User: What is the target, and where is the site?

Expert: It is a carboxypeptidase regulatory-like domain-containing protein from Nostocales, possibly just one domain of it. The site spans several strands and neighbouring loops, mixing small, hydrophobic and polar side chains.

User: Here are the starting sequences.

Target: MQVVEGSYTPILIPLQPAYTLAGTLTDSKGNPIAGAKVEAIDNSSKSSVISITNNAGVFYLEQLRQGTYQLKVNTKSVEPNTITIKADANTLQELNLKLP

Nanobody binder: QVQLQESGGGLVQAGGSLRLSCAASGSISSKRFTTWYRQAPGKQREWVATMGFSGRATYASSVEGRFTLSRDNAKNTVYLQMNSLKPEDTAVYYCNLIQRRGEYWGQGTQVTVSS

Structure prediction before any mutation:
């Protein structure tokens, strides 16, 4: 962020926030699921962000905007199946997903 | 860069307890995931437990109720309290740390549980 200098109070122009949801994906017994495609689908725009889980089941869904998202793993439903990112939320939030 | 140092391993009788430590140094994010794995000779590496950056912990069914994760954020250290140890818990235990753009491994610490 560059501050624009002038003869009065500088104006800060913040970048639009980008949000990250990160967490673990587990099966019904709590074991991590590696190599799974985790998808967040924006309810309003229908655009999606995808993350592939690592060996600990960890994913990072990045570059999200505020809004409500449907959540899927390998095109199937997960628990929870939705999440809402509010404008005042932390830019990095933990979201843990479980296959039913 | 992140460096991980496991400690606390050793030889213990069945039914005993050990506490493993995973101390992290370097560019540590508070928004990290710490995982313990273990590997017995001739076997595949096995997931043991994961602690997320919110403090929530999950455990493999084989250790649930016996092993407990905790952390000391001031020391960038995650602990694995291992109670009611069994000979089948004998393995090298590895600490793994994942943060936004990095995954790091310790060198491992040996746990040997004698019958």
């Amino acid at each position: 962020m560059q501050v624009v200098e002038g003869s009065y109070t500088p104006i800060l122009i913040p970048l639009q926030p980008a949000y990250t949801l990160a967490g673990t994906l587990t099966d019904s017994k709590g074991n991590p699921i590696a190599g799974a495609k985790v998808e967040a689908i924006d309810n309003s725009s229908k655009s999606s962000v995808i993350s592939i889980t690592n060996n600990a089941g960890v994913f990072y869904l990045e570059q999200l905007r505020q809004g409500t998202y449907q959540l899927k793993v390998n095109t199937k439903s997960v628990e929870p199946n939705t999440i809402t990112i509010k404008a005042d939320a932390n830019t990095l939030q933990e979201l843990n997903l479980k296959l039913p | 860069q992140v460096q991980l140092q496991e400690s606390g391993g050793g030889l213990v009788q069945a039914g005993g307890s050990l506490r493993l430590s995973c101390a992290a140094s370097g560019s540590i994010s508070s928004k990290r995931f710490t995982t313990w794995y273990r590997q017995a000779p001739g076997k595949q590496r096995e997931w043991v437990a994961t602690m997320g950056f919110s403090g929530r912990a999950t455990y493999a069914s084989s250790v649930e109720g016996r092993f407990t994760l905790s952390r000391d954020n001031a020391k960038n250290t995650v602990y694995l309290q291992m109670n009611s140890l069994k000979p089948e818990d004998t393995a090298v235990y590895y600490c793994n740390l994942i943060q936004r753009r990095g995954e790091y491994w310790g060198q491992g610490t040996q746990v040997t549980v004698s019958s």

How are variants judged?

Expert: Each is compared with the template, the best design so far. All structures and binding outcomes are predicted, and none is measured. Numbering runs sequentially along each chain, without an antibody scheme, and every substitution is in the binder.

User: What happens with p.Phe53Tyr in CDR2 plus p.Arg101Lys in CDR3?

Expert: The variant underperforms badly in silico. Like Phe53, Tyr53 rests against target Ala22, Leu92, Gln93 and Glu94, and it hydrogen-bonds to the backbone of the last two. Neither residue at binder position 101 makes lasting contact. The contacts don't explain the drop, and neither substitution can be singled out.

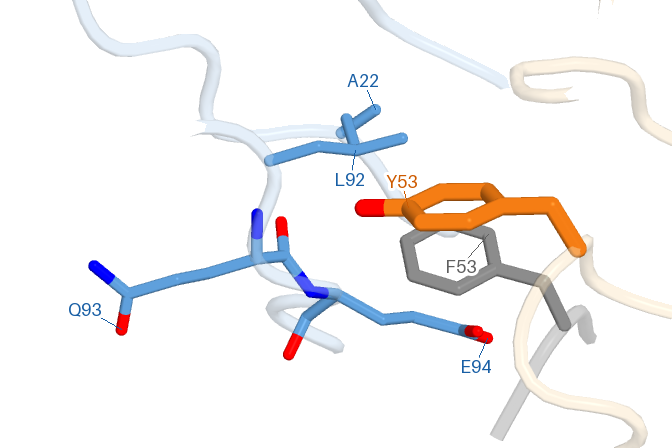
Binder p.Phe53Tyr beside target Ala22, Leu92, Gln93 and Glu94, with the old side chain gray, the new one orange and target residues blue. Only one of the repeated predictions is pictured each time, with dashes for its possible hydrogen bonds; only those that persist from model to model count as bonds in the text.

User: And p.Phe33Tyr in CDR1?

Expert: It comes out behind in the prediction. Phe33 covers target Ala22, Gly23, Thr24, Val58 and Tyr60. Tyrosine keeps that packing and adds hydrogen bonds to Glu94 and the backbone of Ala22 and Gly23. However, binder Phe53 and Ser54 lose their backbone bonds to Glu94, so accommodating the hydroxyl may disturb CDR2.

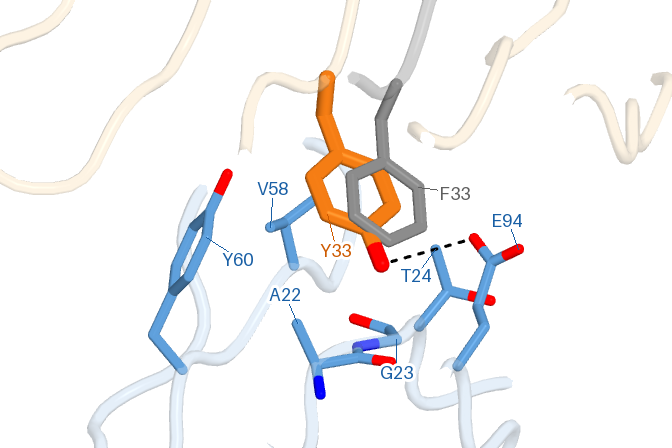
Binder p.Phe33Tyr with target Ala22, Gly23, Thr24, Val58, Tyr60 and Glu94.

User: What about p.Phe33Asn?

Expert: This is predicted to destabilize the complex severely, and no reliable binding mode emerges. A short, polar amide probably cannot replace the ring across that largely nonpolar patch.

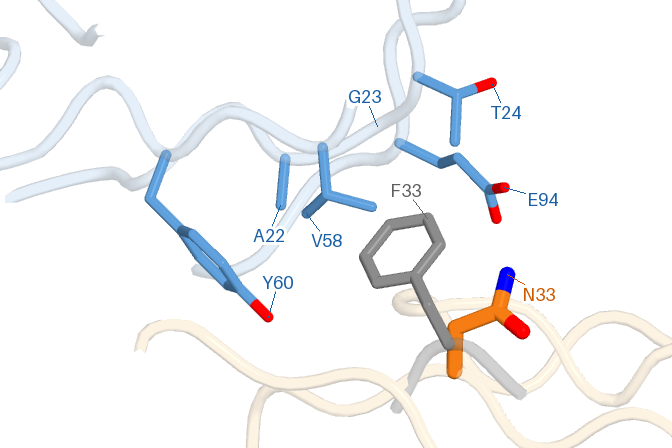
Binder p.Phe33Asn and target Ala22, Gly23, Thr24, Val58, Tyr60 and Glu94.

User: How do p.Gly52Asp and p.Ser54Asp fare together in CDR2?

Expert: They fall far behind in the prediction, with the binder's placement uncertain. In the template, Gly52 grazes target Glu94, while Ser54 hydrogen-bonds to it through both backbone and side chain. Two new carboxylates could repel that glutamate, though their separate effects are unknown.

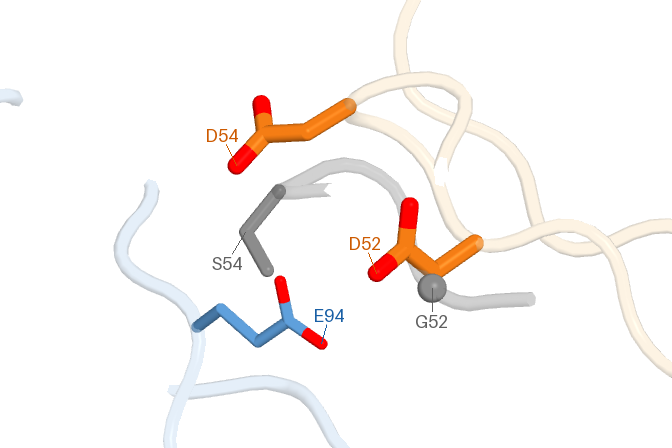
Binder p.Gly52Asp and p.Ser54Asp near target Glu94.

User: What about p.Phe33Ile with p.Arg56Asn in CDR2?

Expert: The pair underperforms heavily in silico and yields no dependable docking. Binder Arg56 only brushes target Glu94 and Asn96, so I suspect the loss of the Phe33 ring, whose flat face branched isoleucine lacks. This variant cannot separate the two.

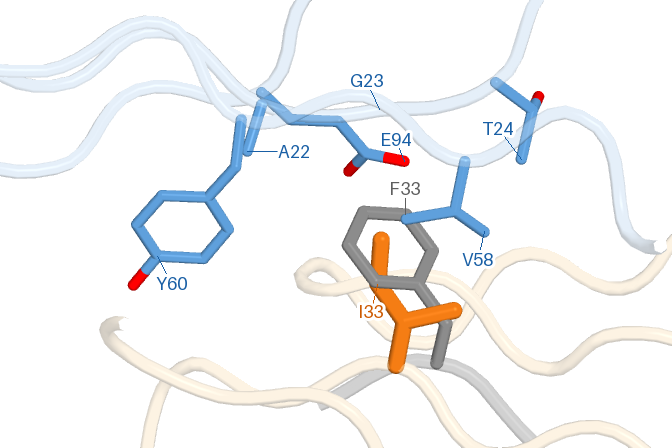
Binder p.Phe33Ile with target Ala22, Gly23, Thr24, Val58, Tyr60 and Glu94.

User: And p.Phe33Pro?

Expert: A large destabilization is predicted, again without a trustworthy arrangement of the two proteins. Proline likely covers too little of the patch, and may also distort the CDR1 backbone.

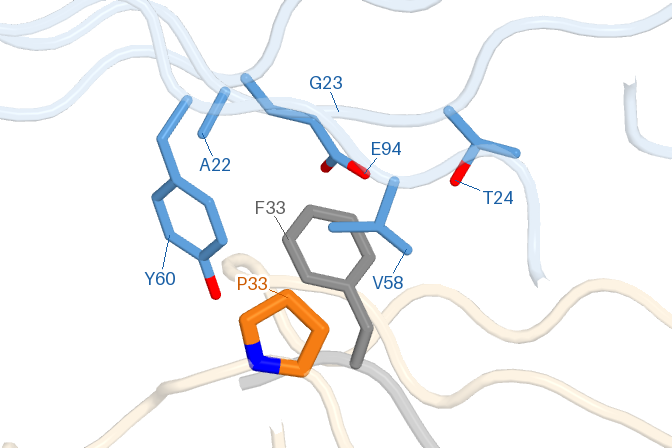
Binder p.Phe33Pro alongside target Ala22, Gly23, Thr24, Val58, Tyr60 and Glu94.

User: What does p.Phe53Tyr do with p.Ser54Lys?

Expert: That variant lands far behind in the prediction, and its position on the target is unresolved. Lysine might seem to suit target Glu94, but it replaces a compact hydrogen-bonding serine with a long, flexible chain. Either substitution could be responsible.

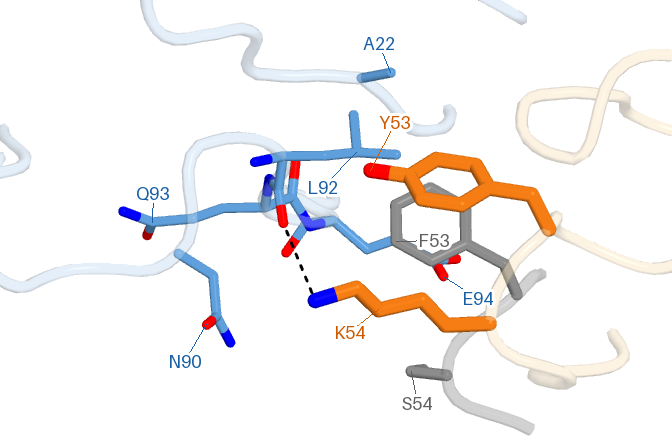
Binder p.Phe53Tyr and p.Ser54Lys with target Ala22, Asn90, Leu92, Gln93 and Glu94.

User: What about p.Lys31Met in CDR1?

Expert: It outperforms the template in silico and is carried forward. Lys31 lies against target Leu92, whereas Met31 has no persistent target contact. Removing a charge beside a hydrophobic residue might help, but the contacts alone don't account for the gain.

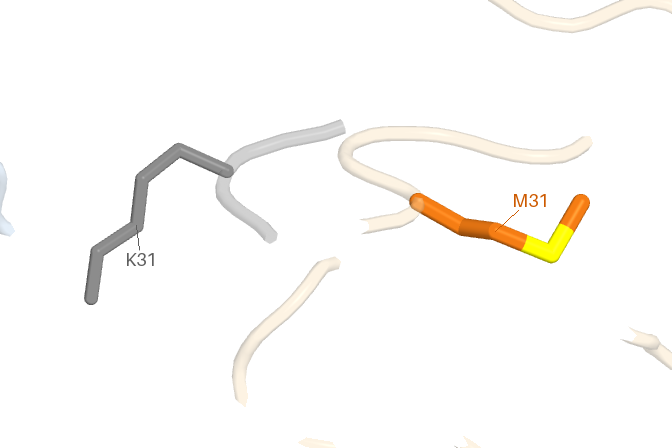
Binder p.Lys31Met, with the old binder overlaid on the new pose and no target residue near enough to draw.

User: On that template, what does p.Phe33Trp do?

Expert: It is predicted to destabilize the complex greatly. Tryptophan touches the same target residues as phenylalanine, but its surroundings shift. Binder Thr35 leaves target Ala56 and binder Arg56 leaves Asn96, while contacts form elsewhere. The larger ring probably forces a poorer fit.

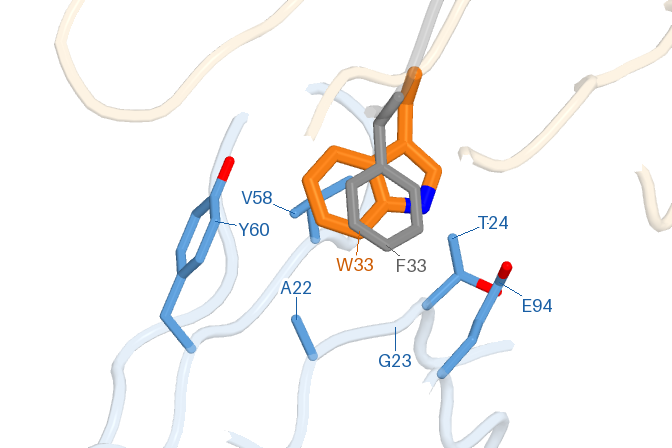
Binder p.Phe33Trp against target Ala22, Gly23, Thr24, Val58, Tyr60 and Glu94.

User: And p.Arg56Tyr with p.Glu103Gln in CDR3?

Expert: Together they come out ahead in the prediction, and both join Met31 in the template. Arg56 leans on target Asn96 in the preceding template, and Tyr56 does likewise. Binder position 103 only skims target Asn54, before and after. A rigid ring may pack better than flexible arginine, but neither substitution can take the credit alone.

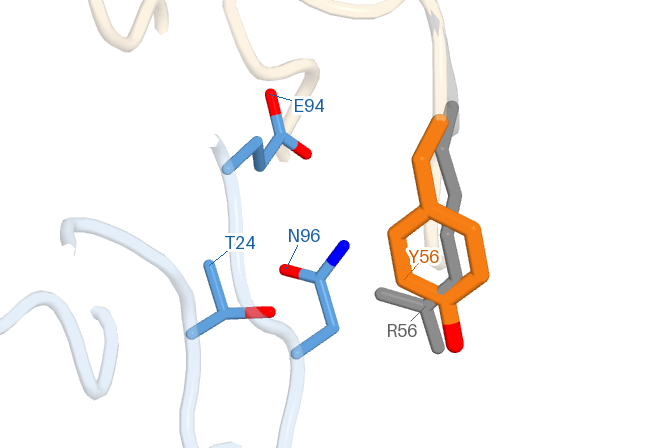
Binder p.Arg56Tyr near target Thr24, Glu94 and Asn96.

User: How does p.Arg100Trp in CDR3 fare?

Expert: It underperforms in silico. Arg100 packs against target Tyr60 and Glu62, bonds to Tyr60 through its backbone, and forms a salt bridge with Glu62. Tryptophan keeps the Tyr60 interactions but loses Glu62. The missing charge pair is a likely cost, despite new contacts from binder Met31.

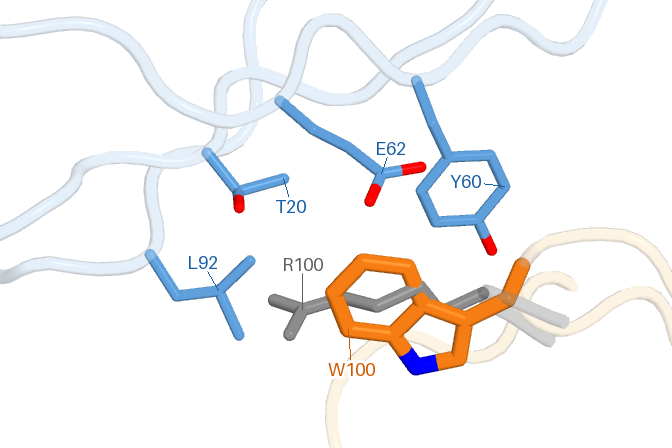
Binder p.Arg100Trp with target Thr20, Tyr60, Glu62 and Leu92.

User: What about p.Phe53Leu?

Expert: The prediction puts it far behind. Leucine keeps the backbone hydrogen bond to target Glu94 but gives up the ring's packing on Leu92, Gln93 and Glu94. Binder Ser54 also stops packing against Glu94. Hydrophobicity alone seems insufficient to lie across this strand.

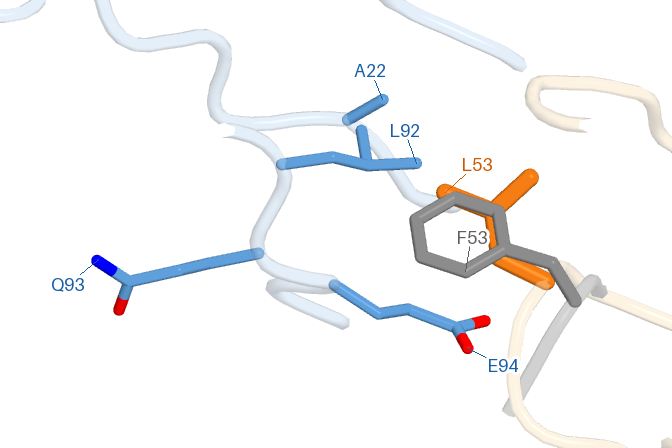
Binder p.Phe53Leu beside target Ala22, Leu92, Gln93 and Glu94.

User: And p.Gly52Ser?

Expert: This one is predicted to destabilize the complex. Serine gains a hydrogen bond to target Glu94, which glycine hardly reaches. Meanwhile binder Phe53 loses its backbone bond to Glu94, and Ser54 loses its packing there. Even a small side chain may crowd this loop.

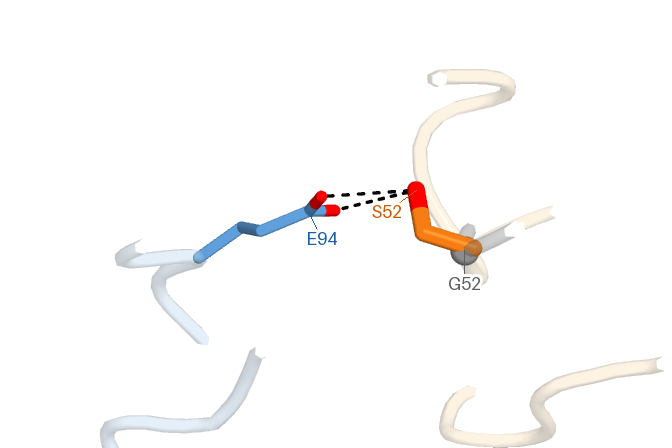
Binder p.Gly52Ser next to target Glu94.

User: What does p.Tyr56Leu do?

Expert: It comes out behind in the prediction. Tyr56 rests on target Asn96, while leucine makes only glancing contact with Asn96 and Glu94. Binder Phe53 also slips off target Leu92. Tyrosine's longer reach may help seat CDR2.

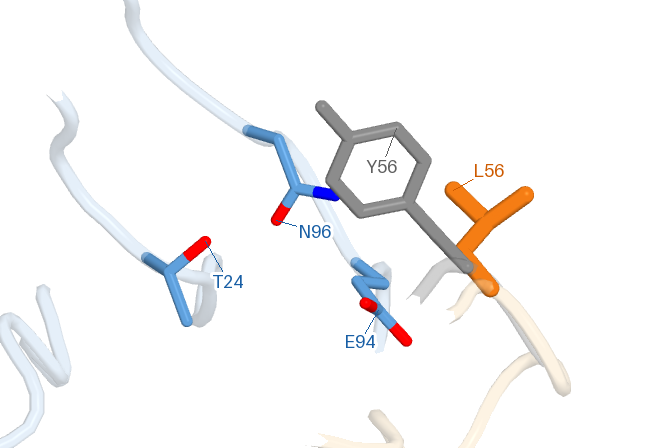
Binder p.Tyr56Leu with target Thr24, Glu94 and Asn96.

User: What about p.Thr50Ile in CDR2 with p.Phe53Tyr?

Expert: The combination underperforms in silico. Thr50 only brushes target Thr24 and Ala56, whereas isoleucine packs against Thr24. Tyr53 keeps the backbone bond to Glu94 but loses the packing along Leu92 to Glu94, and binder Thr35 leaves Ala56. Those losses may outweigh the gain, though the substitutions aren't separated.

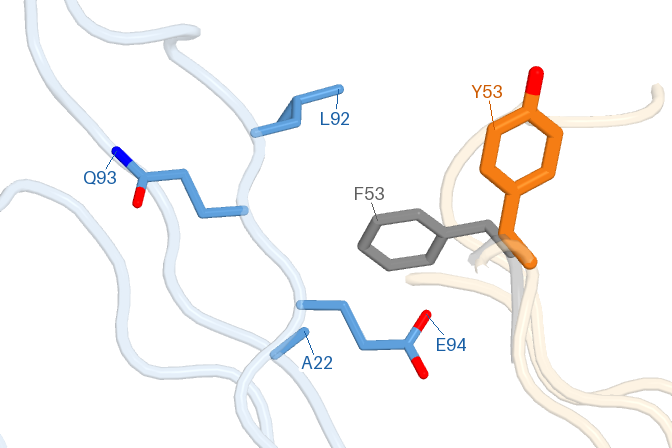
Binder p.Phe53Tyr near target Ala22, Leu92, Gln93 and Glu94.

User: And p.Arg32Ser in CDR1 with p.Phe53Tyr?

Expert: That pair trails the template in the prediction. Arg32 lies against target Leu92, while the shorter serine merely grazes Tyr60. Tyr53 again keeps its backbone bond without the ring packing. Binder Met31 moves onto Leu92, apparently without compensating, and either substitution could contribute.

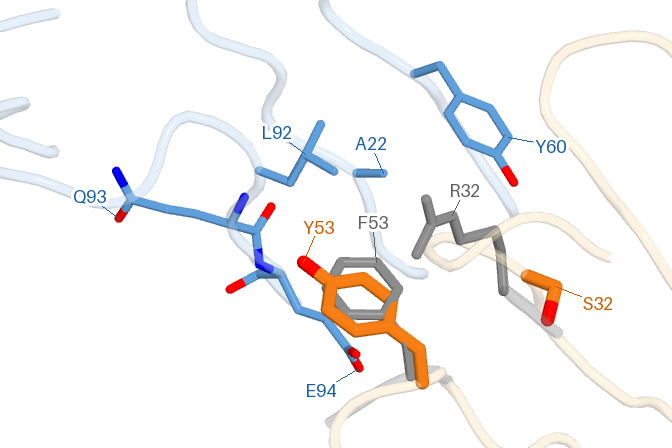
Binder p.Phe53Tyr and p.Arg32Ser with target Ala22, Tyr60, Leu92, Gln93 and Glu94.

User: Which design is best overall?

Expert: The one carrying p.Lys31Met, p.Arg56Tyr and p.Glu103Gln. It far outperforms the starting nanobody in silico, and its interface is predicted with confidence.

Final sequence: QVQLQESGGGLVQAGGSLRLSCAASGSISSMRFTTWYRQAPGKQREWVATMGFSGYATYASSVEGRFTLSRDNAKNTVYLQMNSLKPEDTAVYYCNLIQRRGQYWGQGTQVTVSS

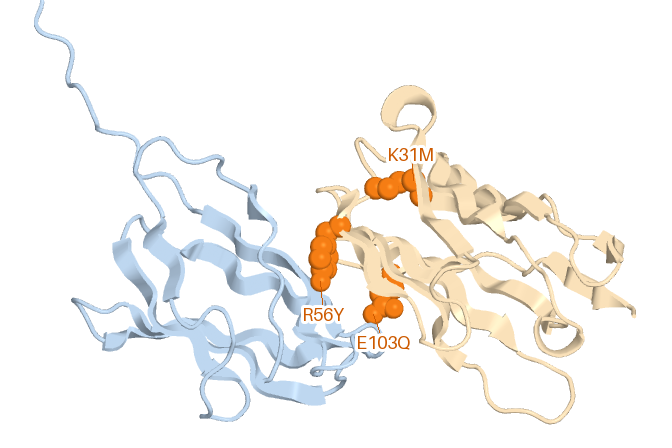
The whole final complex, with the target pale blue, the binder pale orange and side chains that differ from the start as orange spheres.

User: What does this target want from a binder?

Expert: The predictions favor phenylalanine at binder position 33, over target Ala22, Gly23, Thr24, Val58 and Tyr60, and at 53, along Leu92 to Glu94. They favor glycine at 52 and a small hydrogen-bonding serine at 54 around Glu94, tyrosine over leucine at 56 against Asn96, and arginine at 100 paired with Glu62. Methionine is preferred to lysine at 31.

In the modelled complex, binder Arg32, Thr35, Ile98 and framework Trp47 add packing on target Leu92, Ala56, Val58 and Pro32, respectively, though none is varied alone.

The predictions argue against resizing the ring at 33, replacing the ring at 53 with leucine, or crowding Glu94 with acidic residues. Tyrosine at 53 appears only in paired substitutions, all of which fall behind. Extra hydrogen bonds are not favored where they displace the existing backbone bonds between CDR2 and Glu94.